Nanobody substitutions against a Weissella DUF1934 protein

How can one binder satisfy both oily and charged groups on a surface built mostly of strands? This site on a DUF1934 domain-containing protein from Weissella mixes leucines and aromatic rings, which favor burial, with polar groups that need partners once water is displaced.

Target sequence: MESRLIKVQLKTTIQQADDIETFTFNETGTLIQKNGHLYLRFNESVPVETPVLIKLEPKNNIMHLNRQGQSQLKLVLNPKHFTKVHYQTPLGLLPLEVKTNNLEFSLASDVSTGEIKTRYQLYQNQQLVGNYTFHLIYQTR

Starting nanobody: QVQLQESGGGLVQAGGSLRLSCAASGNIFGILIMGWYRQAPGKEREFVAAISRDDRTAYADSVKGRFTISRDNAKNTVYLQMNSLKPEDTAVYYCASNLDLYWGQGTQVTVSS

In silico complex, binder last:
Amino acid sequence: MESRLIKVQLKTTIQQADDIETFTFNETGTLIQKNGHLYLRFNESVPVETPVLIKLEPKNNIMHLNRQGQSQLKLVLNPKHFTKVHYQTPLGLLPLEVKTNNLEFSLASDVSTGEIKTRYQLYQNQQLVGNYTFHLIYQTR
Amino acid sequence: QVQLQESGGGLVQAGGSLRLSCAASGNIFGILIMGWYRQAPGKEREFVAAISRDDRTAYADSVKGRFTISRDNAKNTVYLQMNSLKPEDTAVYYCASNLDLYWGQGTQVTVSS
Repeated sequence: MESRLIKVQLKTTIQQADDIETFTFNETGTLIQKNGHLYLRFNESVPVETPVLIKLEPKNNIMHLNRQGQSQLKLVLNPKHFTKVHYQTPLGLLPLEVKTNNLEFSLASDVSTGEIKTRYQLYQNQQLVGNYTFHLIYQTR
Repeated sequence: QVQLQESGGGLVQAGGSLRLSCAASGNIFGILIMGWYRQAPGKEREFVAAISRDDRTAYADSVKGRFTISRDNAKNTVYLQMNSLKPEDTAVYYCASNLDLYWGQGTQVTVSS
């Protein structure tokens, strides 16, 4: 399958205790469809360029999120159960767990456009780190 | 809203010292790691030092023995004590936290020979 150029709109809201922060990205990237899975690649351009790879498994209702910044974060979002997360930092691997509260895909039949909505929580040693709301819209160019 | 604000940069002669501060505004109880990074003109941003919530630390090889990272939880502040400064340490220094999502605006450090 050939890669297709996409426009990506991403809004991430992070809530930690009483503080809420929203990050909005409007980026260009690529989409590949292979074996019923979708692969989205783009960079978060601010505040620091950060490559992002998203793999969607629509039939399994699973999303993989890989952010390759100064630290590497690999999440698996699966509403059925907690998942282990690898957070590679200069201090070494910091184990985290993810609770995926929901994960919704709204994809056109030819996957030329799509919408991903998920809410999840990160935990360290059974202590809540934060609540995350992730909303991504893409369309082929 | 969490905001990171660096301070303490400036001009210093080689061999001198500076102390950088990174104050976090807002509630930072969820912050896992605070770190310092630096970027010289025309170069990629590079890791300098990091401290975790349980006070574990790490340093880039180029600064070990000269720089010390510490944190004051009561003040929501992380410090970088920089001793024995070299011209090669000249850069904009940034603090960052939590999954590299929160970054300060940076503070300039210039080390003259």

All structures and binding effects here come from computation, and none has been measured experimentally. Numbering runs sequentially along each chain, without an antibody scheme. Each variant is compared with the parent sequence, the best design so far. Substitutions are always in the binder, whose recognition loops are CDR1, CDR2 and CDR3.

1. What does I51P+D100N, in CDR2 and CDR3, do? It is predicted to weaken binding sharply. Originally, I51 grazes target L91 and D100 hydrogen-bonds to the backbone of target Q70 and S71. The variant cannot be placed reliably on the target. Proline may distort the binder's backbone, but the two effects cannot be separated.

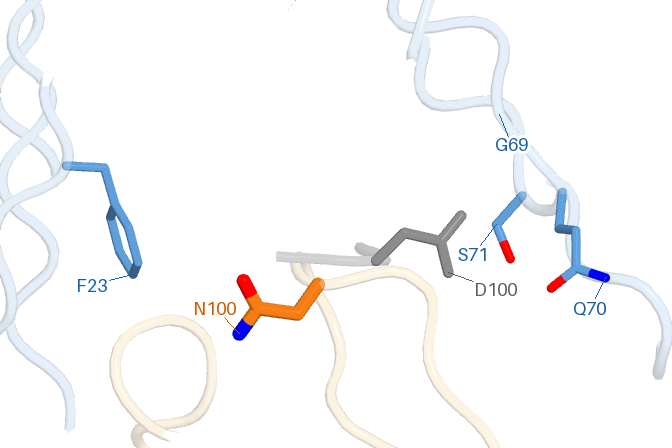
D100N is shown near target G69, Q70 and S71, with the old side chain gray, the new one orange and target residues blue. Throughout, dashed lines are the polar contacts of just the one model drawn; the text counts only contacts that most of the models share.

2. What about D100E alone? Predicted binding is essentially unchanged, so the parent sequence stays. The longer acid keeps the bonds to the backbone of target Q70 and S71, and its added packing and hydrogen bonding with S71 bring no evident benefit.

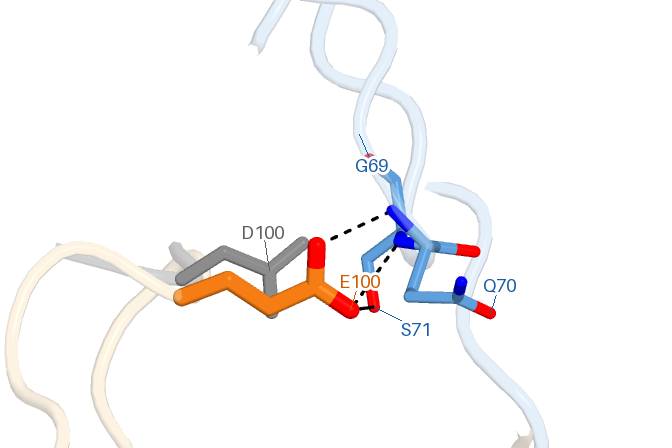
D100E is shown beside target G69, Q70 and S71.

3. How does L99F in CDR3 fare? It is predicted to boost binding and is carried forward. Both residues bond through their backbone to target R67 and Y87 and rest against L73 and Y87. Phenylalanine trades target Y132 for L96 and L122, suggesting that its ring fills this hydrophobic patch better.

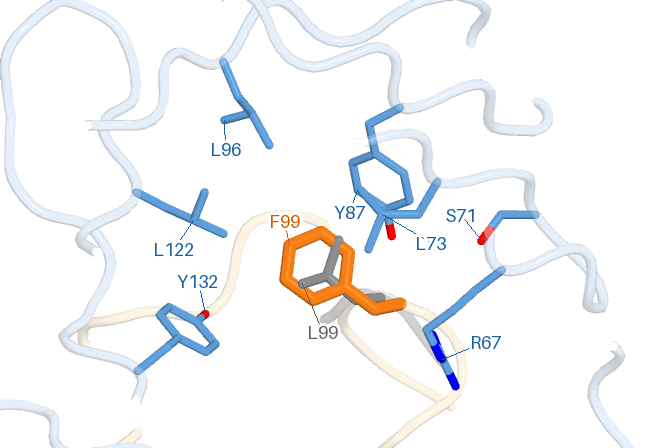
L99F is shown among target L73, Y87, L96, L122 and Y132.

4. What follows from F29S+L32I+Y102R, spanning CDR1 and CDR3? The combination is predicted to strengthen binding and becomes the parent sequence. Y102 lies against target E21 and F23, whereas R102 forms a salt bridge with E21. I32 adds target Y87 to its contacts with L96, Q124 and V129, and S29 brushes target Q16 where F29 has no stable partner. Charge pairing plausibly helps, though no substitution is isolated.

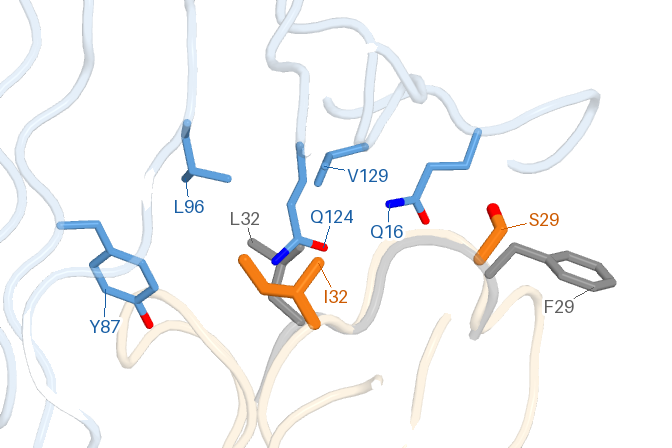
L32I and F29S are shown with target Q16, Y87, L96, Q124 and V129.

5. How does I33L+R56L+D100E, touching every CDR, compare? It is predicted to diminish binding. L33 keeps target T89, L91 and L94 but loses Y87, while E100 lacks the bond to the target's Q70 backbone. Position 56 only skims target L91 either way. Any of the three could be responsible.

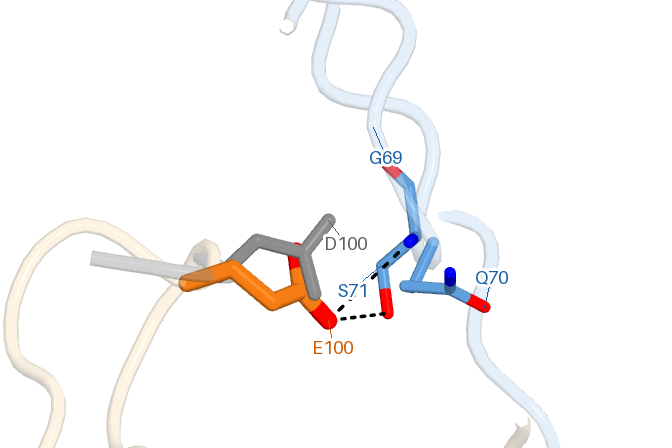
D100E is shown near target G69, Q70 and S71.

6. What happens with N98L+R102K in CDR3? The pair is predicted to weaken binding greatly. K102 retains the salt bridge to target E21, but L98 gives up asparagine's contact with target Y87, and CDR1 loses contacts with target Q16 and Q124. Since the charge pair survives, position 98 is the likelier cause, though unproven.

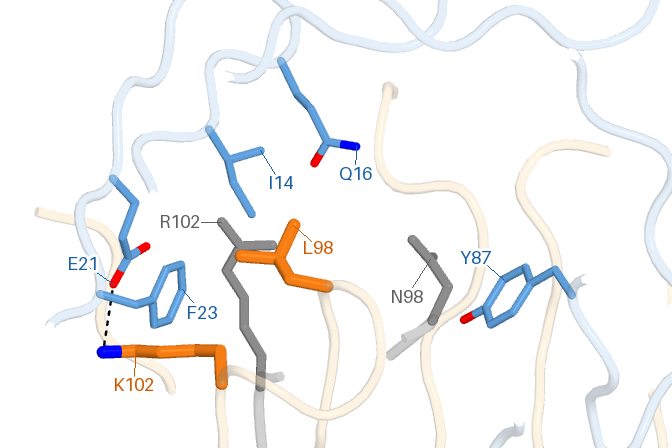
R102K and N98L are shown with target Q16, E21, F23 and Y87.

7. What if S29F+F99L+R102Y restores three starting residues? This is predicted to diminish binding markedly. L99 merely grazes target Y87, without the packing and backbone bonds of F99, and Y102 lies against target E21 and F23 with no salt bridge. The result agrees with variants 3 and 4.

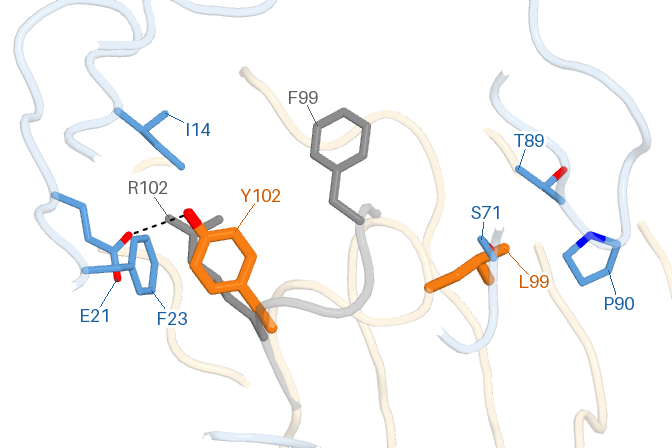
F99L and R102Y are shown near target E21, F23 and S71, with the old binder laid onto the new pose.

8. What is the effect of S52L+A58D in CDR2? It is predicted to weaken binding severely. In the parent sequence, A58 sits against target L91 and S52 lightly touches it. No dependable complex emerges for the variant, so a penalty for charge or bulk beside that leucine is only an inference.

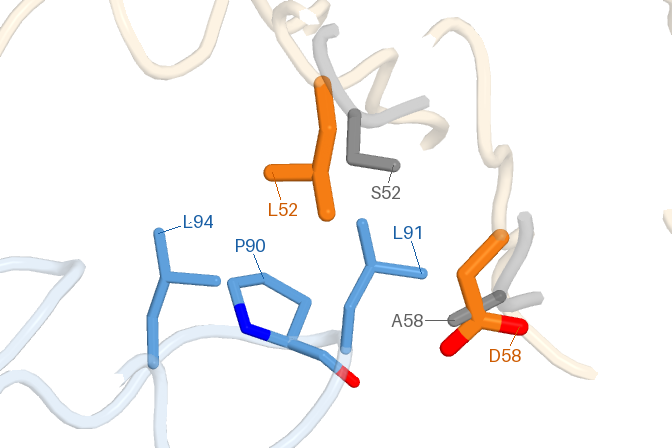
A58D and S52L are shown with target P90, L91 and L94.

9. How does G26N+A58D+L101F, spread across the CDRs, perform? It is predicted to diminish binding steeply. N26 settles against target D19, and F101 adds target I14 and F23 to its R67 contact. However, D58 loses alanine's close fit with target L91. As in variant 8, an acid may be unwelcome on this nonpolar loop.

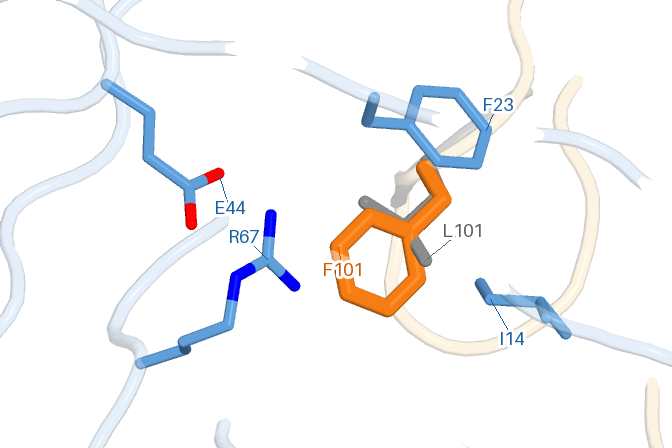
L101F is shown with target I14, F23, E44 and R67.

10. What does R53Y+F99W+D100E, in CDR2 and CDR3, bring? The set is predicted to weaken binding. Y53 gains packing with target Q124 and a hydrogen bond to N125, and E100 preserves aspartate's hydrogen bonds. W99 exchanges target L96 for Y132, while binder N98 loses target Y87. Tryptophan may fit less well than phenylalanine, but it is not tested alone.

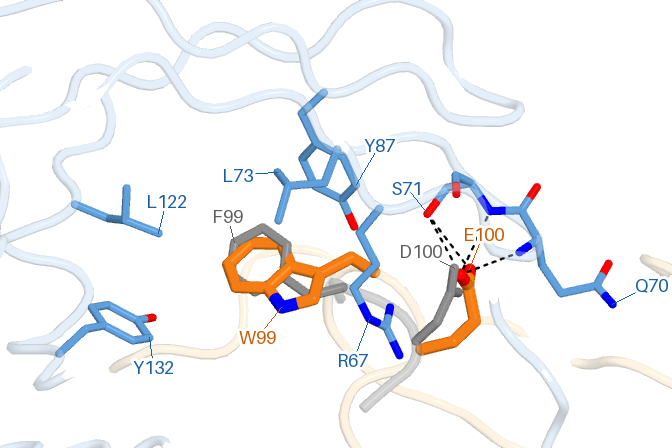
F99W and D100E are shown with target Q70, S71, L73, Y87, L122 and Y132.

11. What comes of I28T+D100E, in CDR1 and CDR3? This variant is predicted to boost binding and becomes the parent sequence. Neither residue at 28 contacts the target steadily, and E100 keeps its bonds to target S71 but loses that to Q70. Binder S29 now hydrogen-bonds to target Q16 in place of binder N27, and A58 reaches target P90. CDR1 may settle differently, though the contacts do not clearly explain the gain.

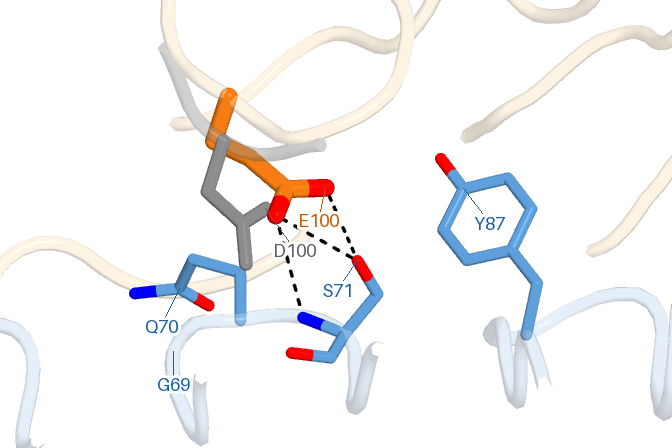
D100E is shown with target G69, Q70, S71 and Y87.

12. How does I33P+N98L, in the same loops, fare? It is predicted to weaken binding drastically. P33 keeps target L91 and gains L94 but loses Y87 and T89. L98 replaces packing against target Y87 with a backbone hydrogen bond. Some contacts with target D19 and Q16 also vanish, suggesting that proline may reshape CDR1, although N98L remains suspect too.

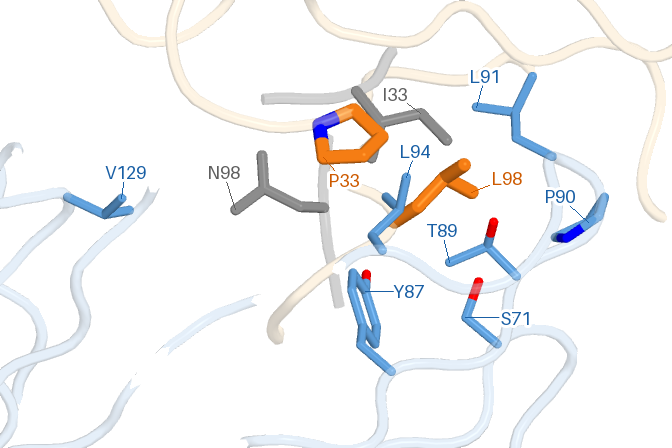
I33P and N98L are shown with target Y87, T89, L91 and L94.

13. What does I33L do alone? It leaves predicted binding about level and is not kept. Leucine holds target T89 and L91 while losing Y87, so that contact appears dispensable. In hindsight, variant 5 may reflect R56L or the combination of substitutions.

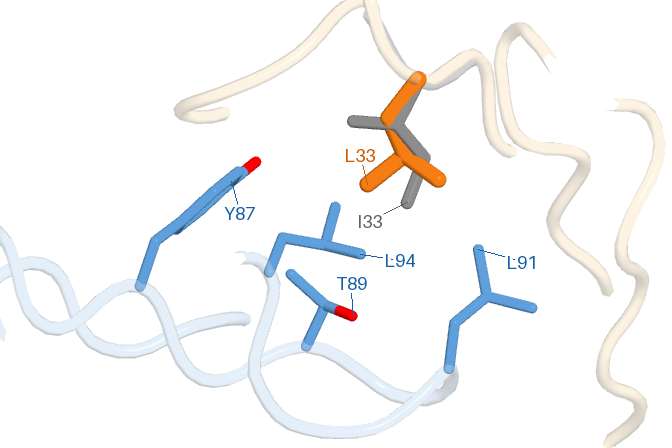
I33L is shown with target Y87, T89, L91 and L94.

14. What about its CDR1 neighbor, M34I? No appreciable change in binding is predicted, and the parent sequence stands. Neither hydrophobic side chain makes lasting contact with the target.

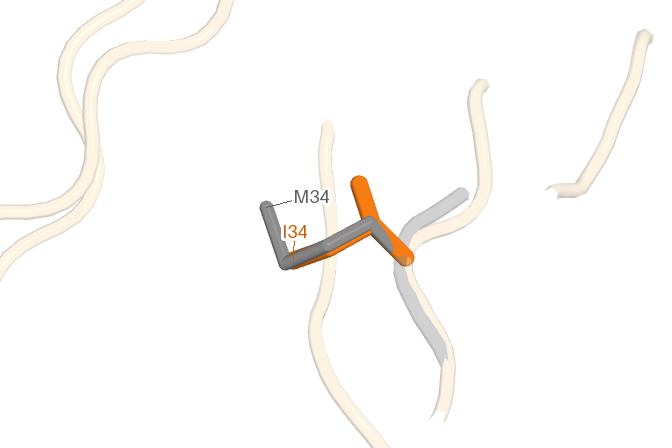
M34I is shown with no target residue close enough to draw.

15. What results from A50F in CDR2? This single substitution is predicted to diminish binding greatly. Alanine touches target L91 and phenylalanine also reaches P90, yet binder L101 loses target R67. The ring may be too bulky here, shifting how the nanobody sits.

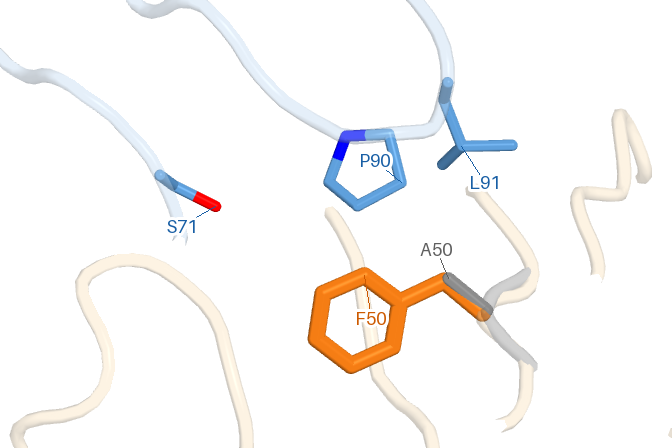
A50F is shown with target S71, P90 and L91.

16. How does G26N+I32R+T57G, in CDR1 and CDR2, compare? It is predicted to weaken binding sharply. R32 abandons isoleucine's contacts with target Y87, L96 and Q124 and only brushes Q16, while binder N27 loses target D19. Positions 26 and 57 remain marginal contacts. Placing a charge at a largely hydrophobic contact is a plausible cause, though not an isolated one.

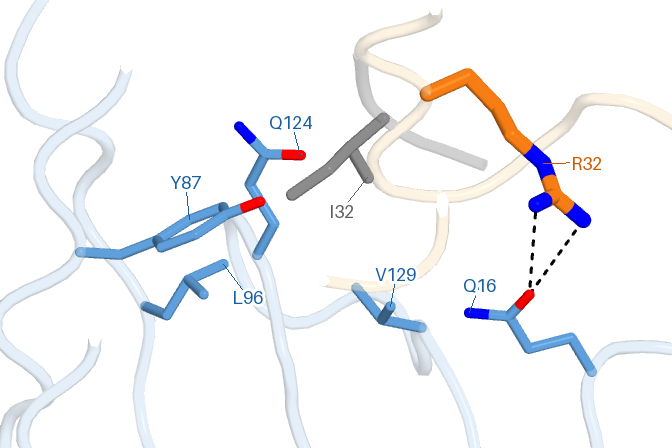
I32R is shown with target Q16, Y87, L96, Q124 and V129.

The best design is variant 11, which carries I28T+F29S+L32I+L99F+D100E+Y102R. Together these substitutions are predicted to strengthen binding greatly over the start, and the interface is modelled with confidence.

Final sequence: QVQLQESGGGLVQAGGSLRLSCAASGNTSGIIIMGWYRQAPGKEREFVAAISRDDRTAYADSVKGRFTISRDNAKNTVYLQMNSLKPEDTAVYYCASNFELRWGQGTQVTVSS

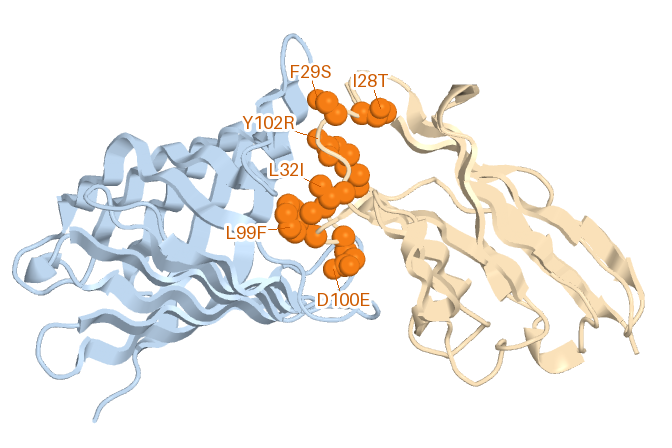
The final complex is shown with the target pale blue, the binder pale orange and side chains that differ from the start as orange spheres.

What, then, does this target want? The predictions favor a hydrophobic center with polar partners around it. The clearest preference is for phenylalanine over leucine at binder position 99, against target L73, Y87, L96 and L122. Branched nonpolar side chains suit 32 and 33, and small ones suit 50 and probably 58, beside target P90 and L91. At the edges, either acid at 100 can bond to target S71, while arginine at 102 pairs with target E21 and serine at 29 with target Q16, though these last two are supported only in combinations. The predictions disfavor bulk at 50 and, less certainly because other substitutions accompany them, charge at 32 or 58, leucine at 98, tryptophan at 99 and proline at 33 or 51.